# Nanobody design against immunity protein 22

The target is immunity protein 22 of a polymorphic toxin system from Volucribacter amazonae.

Target sequence: MKTYEYIALSKWNDTPTKEEFLEKIENGYWYKFFSNASQLDLVAEQILEENYIDWDLYDENEDIYIAVKENNSDYWELFLVRAIYQLSTTSEHILCSED

Starting nanobody (both chains are numbered sequentially): QVQLQESGGGLVQAGGSLRLSCAASGTTLSNYAVGWYRQAPGKQREWVAGINRAGDTAYADFVKGRFTISRDNAKNTVFLQMNSLKPEDTAVYYCNRDNSGLDGEEPPWGKGTQVTVSS

Nothing here has been measured: all structures and effects on binding are a model's predictions.

## Trial 1: glutamate in place of both Tyr32 and Gly101

The binder's Tyr32, in CDR1, hydrogen-bonds to target Asp54, while Gly101, in CDR3, grazes target Ala8, Tyr31 and Trp55. My read on these swaps is probably no real difference in predicted affinity, so the starting design remains the incumbent.

Glu32 has no stable contact, but Glu101 packs on target Tyr31 and bonds to it through its backbone. Binder Arg53 also gains a salt bridge to target Asp54. Gains and losses may cancel.

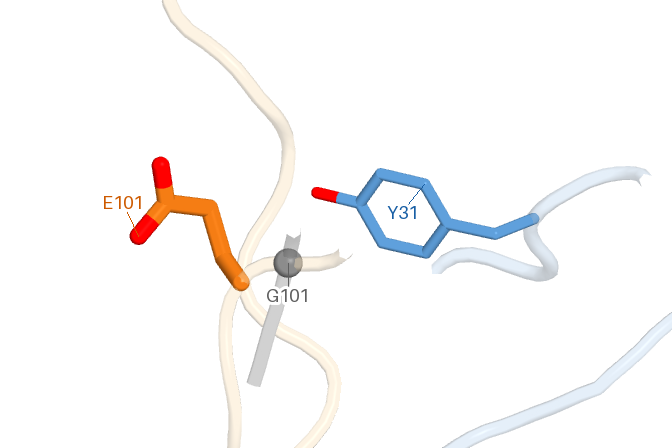
Glutamate in place of Gly101 beside target Tyr31, with the old side chain gray, the new one orange and target residues blue. These views use one predicted model apiece and draw its polar contacts as dashes; a bond that most other predictions lack is treated as absent in the text.

## Trial 2: asparagine in place of Asp103, serine in place of Gly104

These CDR3 residues bond backbone to backbone with the target, Asp103 with Ala8 and Gly104 with Tyr29. Asp103 also hydrogen-bonds to target Ser10. The thing to know about this pair is that it weakens the predicted interaction.

Those bonds all survive, and Ser104 additionally reaches target Lys24 and Gly28. The contacts do not explain the loss, though aspartate's charge or glycine's flexibility may matter.

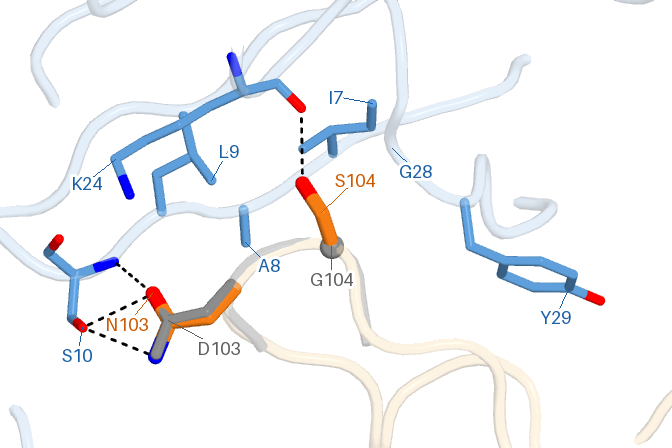
Asn103 and Ser104 near target Ala8, Ser10, Lys24, Gly28 and Tyr29.

## Trial 3: phenylalanine in place of Asn52, asparagine in place of Asp103

Asn52, in CDR2, rests against target Phe34, and Asp103 holds target Ala8 and Ser10. The mutant is expected to bind less avidly than the incumbent.

No reliable bound structure emerges. Asn103 is common to this trial and the previous one, but neither isolates its effect.

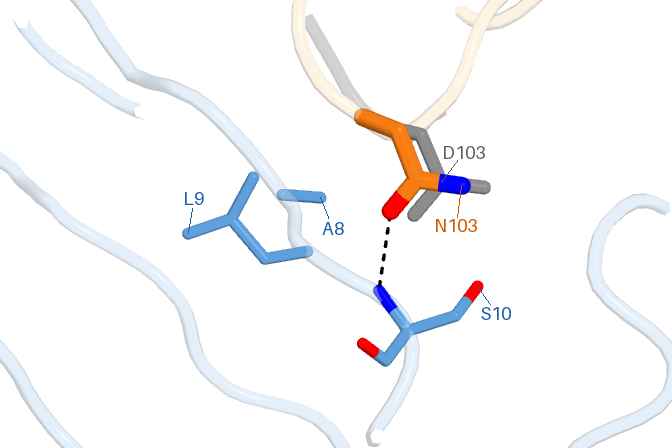
Asparagine in place of Asp103, with target Ala8, Leu9 and Ser10.

## Trial 4: histidine in place of Asn52, tyrosine in place of Glu106

Asn52 contacts target Phe34, and Glu106, in CDR3, lies against target Tyr29. The double substitution reduces predicted affinity.

Tyr106 keeps its partner, while His52 leaves Phe34 to hydrogen-bond with Glu50 on a target helix. That exposed polar bond, which competes with water, may be poor compensation.

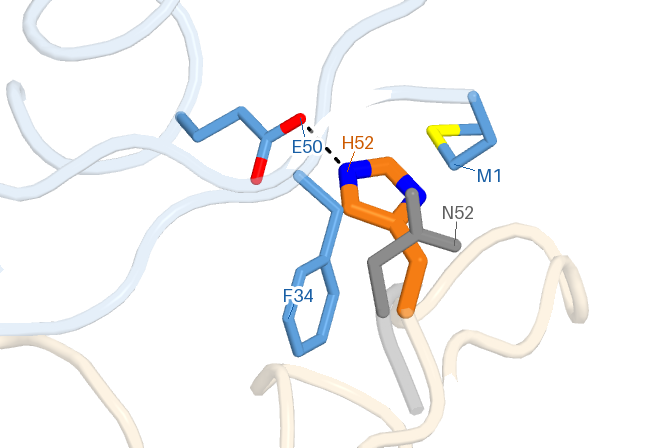
Histidine in place of Asn52, with target Met1, Phe34 and Glu50.

## Trial 5: isoleucine in place of Gly101, valine in place of Gly104

Gly101 skims target Ala8, Tyr31 and Trp55, and Gly104 pairs with the backbone of target Tyr29. Following these swaps, the binder is predicted to bind more weakly.

Its placement becomes uncertain. Both new side chains branch next to the backbone, which could restrict a loop that needs to bend.

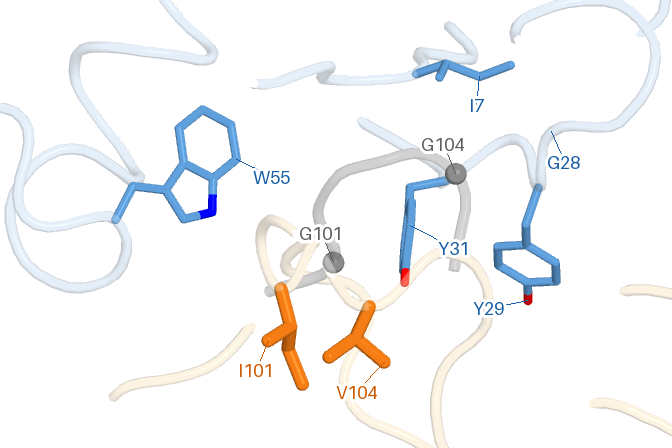
Ile101 and Val104 with target Ile7, Gly28, Tyr29, Tyr31 and Trp55.

## Trial 6: tryptophan in place of Ser100, asparagine in place of Gly101

Both CDR3 residues make only glancing contact, Ser100 with target Tyr6, Asn51 and Trp55, and Gly101 with target Ala8, Tyr31 and Trp55. When it comes to this pair, predicted binding gets better, and the variant becomes the incumbent.

Trp100 packs on target Tyr31, and the Asn101 backbone bonds to that same residue. Binder Asn99 gains hydrogen bonds to target Asn51 and Asp54, and Arg53 to the backbone of target Glu50. The loop seems better seated, though neither swap can be credited alone.

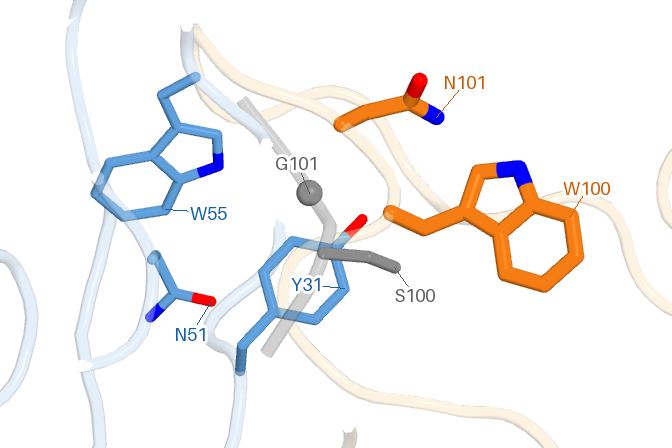
Trp100 and Asn101 with target Tyr31, Asn51 and Trp55.

## Trial 7: leucine in place of Asp98, alanine in place of Trp100

Asp98, in CDR3, brushes target Tyr6, Tyr31 and Lys32, and Trp100 rests on target Tyr31. My read is a probable gain in predicted affinity. Both swaps are carried forward with Asn101.

Leu98 packs on target Lys32 and Phe34, and Ala100 on target Tyr6 and Tyr31. Both backbones bond to Tyr6, and that of Ala100 also to target Trp55. Leucine suits the aromatic ring and lysine's hydrocarbon stem, while small alanine plausibly lets the loop settle closer. This appears to outweigh the hydrogen bonds lost by binder Tyr32 and Arg53.

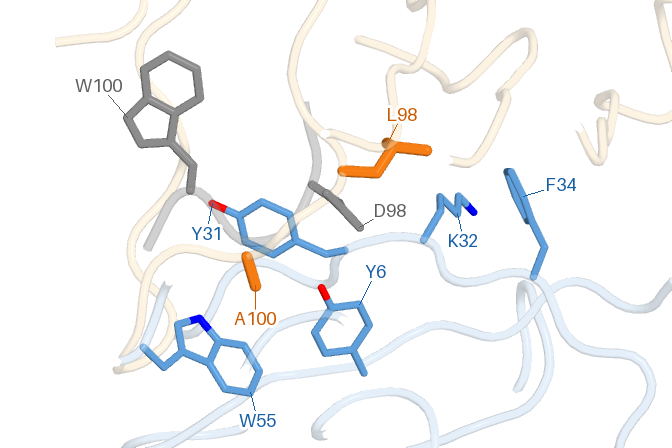
Leu98 and Ala100 with target Tyr6, Tyr31, Lys32, Phe34 and Trp55.

## Trial 8: phenylalanine in place of Leu98, alanine in place of Gly104

Leu98 engages target Tyr6, Lys32 and Phe34, and Gly104 bonds to target Tyr29. The thing to know here is that the predicted interaction weakens greatly.

Every one of those contacts persists, and Ala104 adds packing on target Ile7 and Gly28. The cause is not evident, but even a methyl group may crowd this site, or the Phe98 ring may fit less well than leucine.

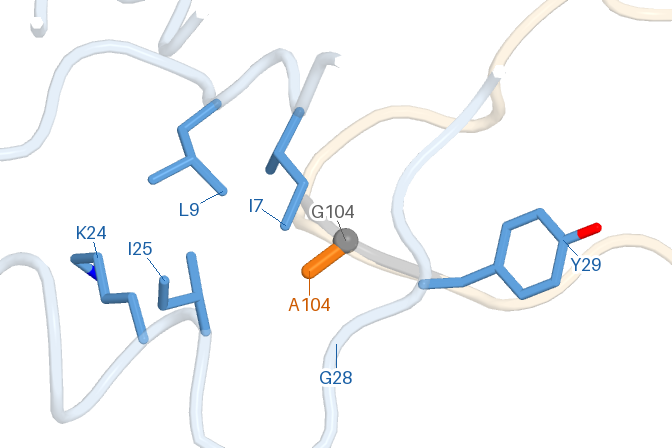
Alanine in place of Gly104, with target Ile7, Gly28, Tyr29 and their neighbors.

## Trial 9: glutamate in place of Ile51, leucine in place of Pro107

Ile51, in CDR2, hardly reaches target Phe34, while Pro107, in CDR3, sits against target Tyr29 and Tyr31. This mutant should, by prediction, bind far less avidly than the incumbent.

Glu51 remains marginal, and Leu107 finds no lasting partner. Proline both stiffens a loop and stacks well on aromatic rings, so its removal may cost twice. A charge at the usually inward-facing position 51 could also unsettle the nanobody.

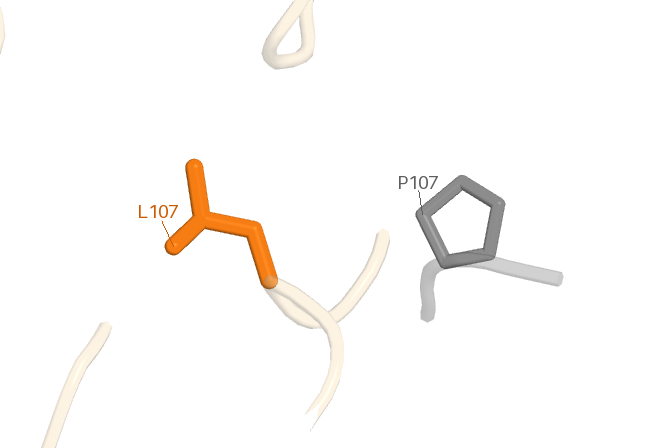
Leucine in place of Pro107, with the old binder laid onto the new pose and no target residue near enough to draw.

## Trial 10: aspartate in place of Gly50, glycine in place of Asn52

In CDR2, Gly50 lightly touches target Phe34 and Asn52 packs against it. The substitutions sharply reduce predicted affinity.

The model settles on no convincing complex. Possibly a carboxylate is unwelcome beside the nonpolar ring, while Gly52 has no side chain to cover it.

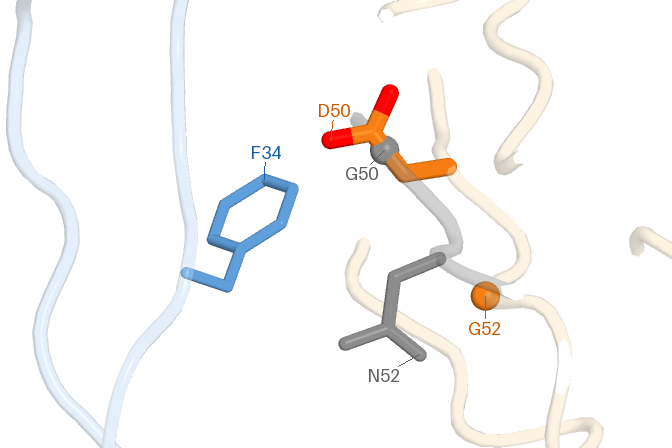
Asp50 and Gly52 beside target Phe34.

## Trial 11: isoleucine in place of Asp103, tryptophan in place of Glu106

Asp103 bonds to target Ala8 and Ser10, and Glu106 leans on target Tyr29. After these swaps, the binder is expected to bind much more weakly.

No dependable pose is found. Isoleucine's side chain cannot hydrogen-bond to Ser10, and the swaps together remove negative charge and add bulk, any of which could contribute.

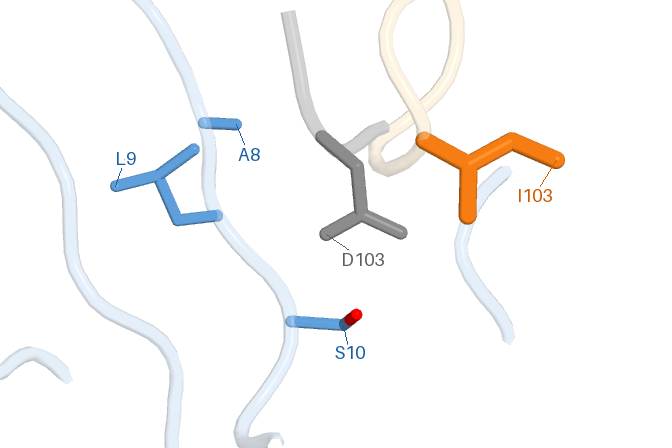
Isoleucine in place of Asp103 near target Ala8, Leu9 and Ser10, with the variant laid onto the earlier design's pose.

## Trial 12: phenylalanine in place of Asn99, proline in place of Gly104

Asn99, in CDR3, hydrogen-bonds to target Asn51, and Gly104 to the backbone of target Tyr29. As for this combination, predicted binding gets much worse.

The binder cannot be placed with confidence. Proline restricts the backbone and lacks an amide hydrogen, so it may disrupt the pairing with Tyr29. Phenylalanine also gives up asparagine's polar group.

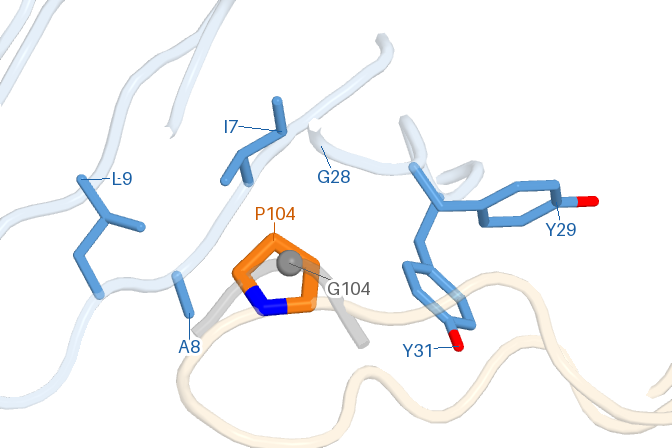
Proline in place of Gly104, with target Ile7, Ala8, Leu9, Gly28, Tyr29 and Tyr31.

## Trial 13: tryptophan in place of Asp56, isoleucine in place of Glu105

Asp56, in CDR2, touches target Met1, and the backbone of Glu105, in CDR3, bonds to target Tyr31. I read this as probably no real change in predicted affinity, and the incumbent stays.

Both contacts are preserved despite very different chemistry. Met1 is at the end of the target chain and may be accommodating, while a backbone bond need not depend on a particular side chain.

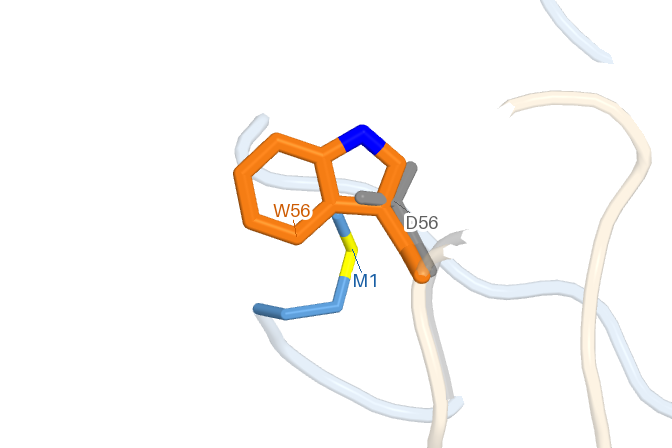
Tryptophan in place of Asp56 beside target Met1.

## Trial 14: phenylalanine in place of Asn99, valine in place of Ala100

Asn99 bonds to target Asn51. Ala100 packs on target Tyr6 and Tyr31, with backbone bonds to target Tyr6 and Trp55. The point to know is that these swaps greatly weaken the modelled interaction.

Phe99 trades its bond for packing on target Asp54 and Trp55. Val100 still packs, but neither it nor Leu98 bonds to Tyr6 any longer. The added bulk may shift the loop away from that target strand.

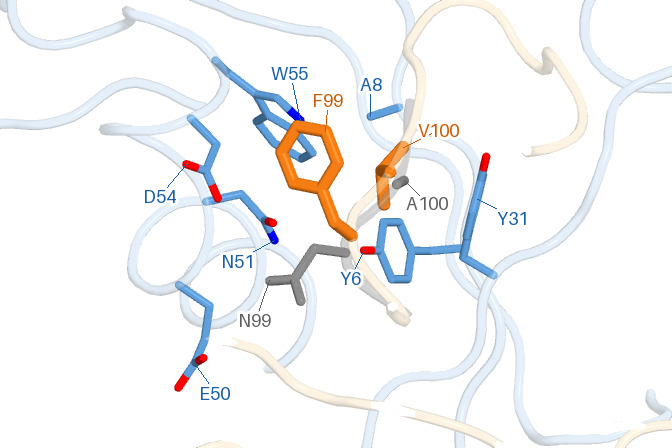
Phe99 and Val100 with target Tyr6, Tyr31, Asn51, Asp54, Trp55 and nearby residues.

## Trial 15: tyrosine in place of Asn101, methionine in place of Leu102

The Asn101 backbone bonds to target Tyr31, and its CDR3 neighbor Leu102 packs on target Ala8 and Trp55. The mutant is predicted to bind more avidly than the incumbent and replaces it.

Tyr101 loses the bond and only skims target Ala8 and Tyr31. Met102 keeps leucine's partners and extends to target Leu9, Ser10 and Ile64. Its longer, flexible side chain may fill this mostly nonpolar pocket better, although the trial does not separate the swaps.

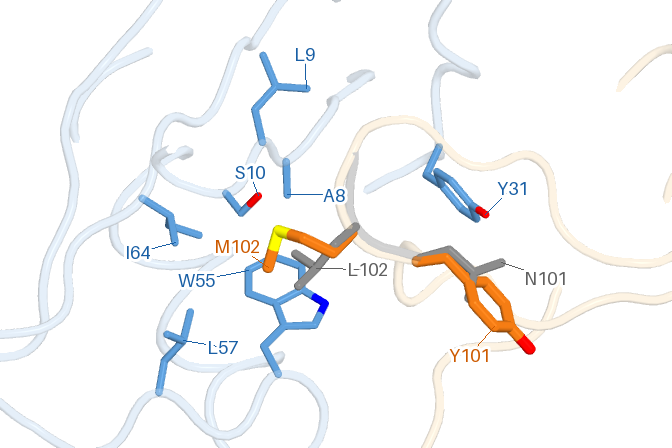
Tyr101 and Met102 with target Ala8, Leu9, Ser10, Tyr31, Trp55, Leu57 and Ile64.

## Trial 16: glutamine in place of Tyr101, aspartate in place of Glu105

Tyr101 has slight contact with target Ala8 and Tyr31, and Glu105 bonds to Tyr31 through its backbone. These substitutions lower the computed affinity.

Asp105 retains the bond, while Gln101 adds its own backbone bond and packing with Tyr31. The contacts leave the decline unexplained, a reminder that more of them need not mean a better design.

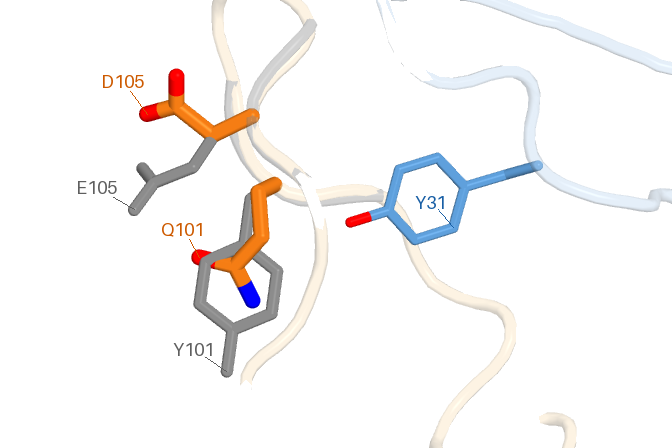
Gln101 and Asp105 beside target Tyr31.

## Trial 17: methionine in place of Gly50, tyrosine in place of Asn52

Gly50 sits at the fringe of target Phe34, and Asn52 lies against it. With these swaps, the binder is predicted to bind far more weakly.

Met50 packs on Phe34, while Tyr52 bonds to its backbone and packs on target Phe33 and Glu50. Binder Ala33 and Arg53 pick up contacts around target Glu50. However, binder Trp47 and Leu98 lose target Lys32, and Asp56 loses target Met1. The larger side chains seem to push the binder out of its earlier position.

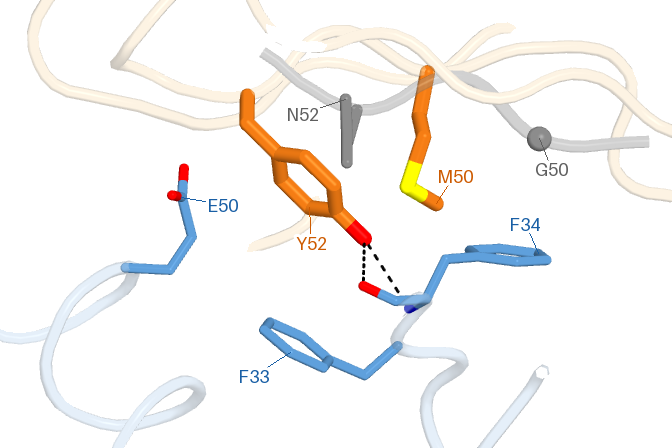
Met50 and Tyr52 with target Phe33, Phe34 and Glu50.

## Trial 18: glutamate in place of Gly50, arginine in place of Pro107

Gly50 grazes target Phe34, and Pro107 rests on target Tyr29 and Tyr31. When it comes to these swaps, modelled binding gets far worse.

No trustworthy arrangement results. Both put long, charged side chains beside aromatic rings where compact ones sat, which may spoil the fit.

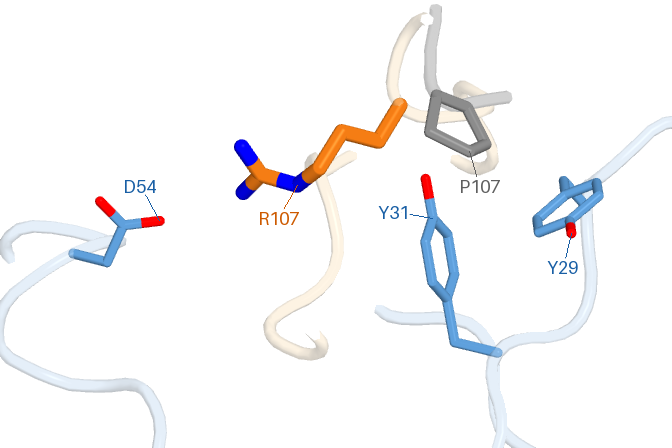
Arginine in place of Pro107, with target Tyr29, Tyr31 and Asp54.

## Trial 19: threonine in place of Asn52, tyrosine in place of Arg53

Asn52 packs on target Phe34, and Arg53, also in CDR2, forms a salt bridge with target Glu50. My read is a probable loss in predicted affinity, so the incumbent stays.

Thr52 keeps the Phe34 contact, but Tyr53 merely rests against Glu50. Losing the charge pairing on this acidic helix is the likeliest cause.

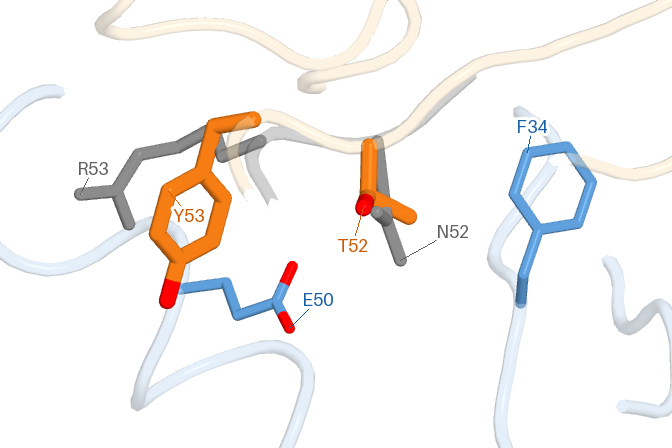
Thr52 and Tyr53 with target Phe34 and Glu50.

## The final design

The best design comes from trial 15. It differs from the start by Leu98, Ala100, Tyr101 and Met102, all in CDR3. It is predicted to bind far better than the starting nanobody, with a confidently modelled interface.

Final sequence: QVQLQESGGGLVQAGGSLRLSCAASGTTLSNYAVGWYRQAPGKQREWVAGINRAGDTAYADFVKGRFTISRDNAKNTVFLQMNSLKPEDTAVYYCNRLNAYMDGEEPPWGKGTQVTVSS

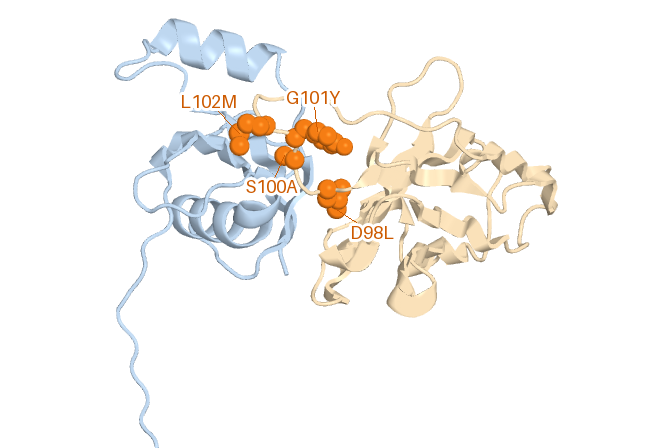
The whole final complex, with the target pale blue, the binder pale orange and the side chains that differ from the start as orange spheres.

## What this target wants from a binder

The predictions favor a CDR3 that lies close along the target's strands and adjoining loops. Backbone bonds run from binder Leu98 and Ala100 to target Tyr6, Ala100 to Trp55, Asp103 to Ala8, Gly104 to Tyr29 and Glu105 to Tyr31.

Nonpolar side chains of suitable size support those bonds. The favored set is leucine at 98 against target Lys32 and Phe34, alanine at 100 against target Tyr6 and Tyr31, and methionine at 102 reaching target Trp55 and Ile64. Proline at 107, with Glu106 and framework Trp109, covers target Tyr29. Framework Trp47, with Asn52 and Ala58, covers target Phe34.

The target's acidic helix favors positive and polar partners: Arg53 for Glu50, Arg97 and Tyr32 for Asp54, and Asn99 for Asn51. Aspartate is the preferred residue at 103, facing target Ser10. Positions 56 and 105 look more tolerant, and 101 shows no simple rule.

The predictions argue against any side chain at Gly50 or Gly104, bulky rings at 52 or 99, and replacing Asp103 or Pro107. Every variant with one of these changes fares worse, but all swaps come in pairs, so the role of each position remains an inference.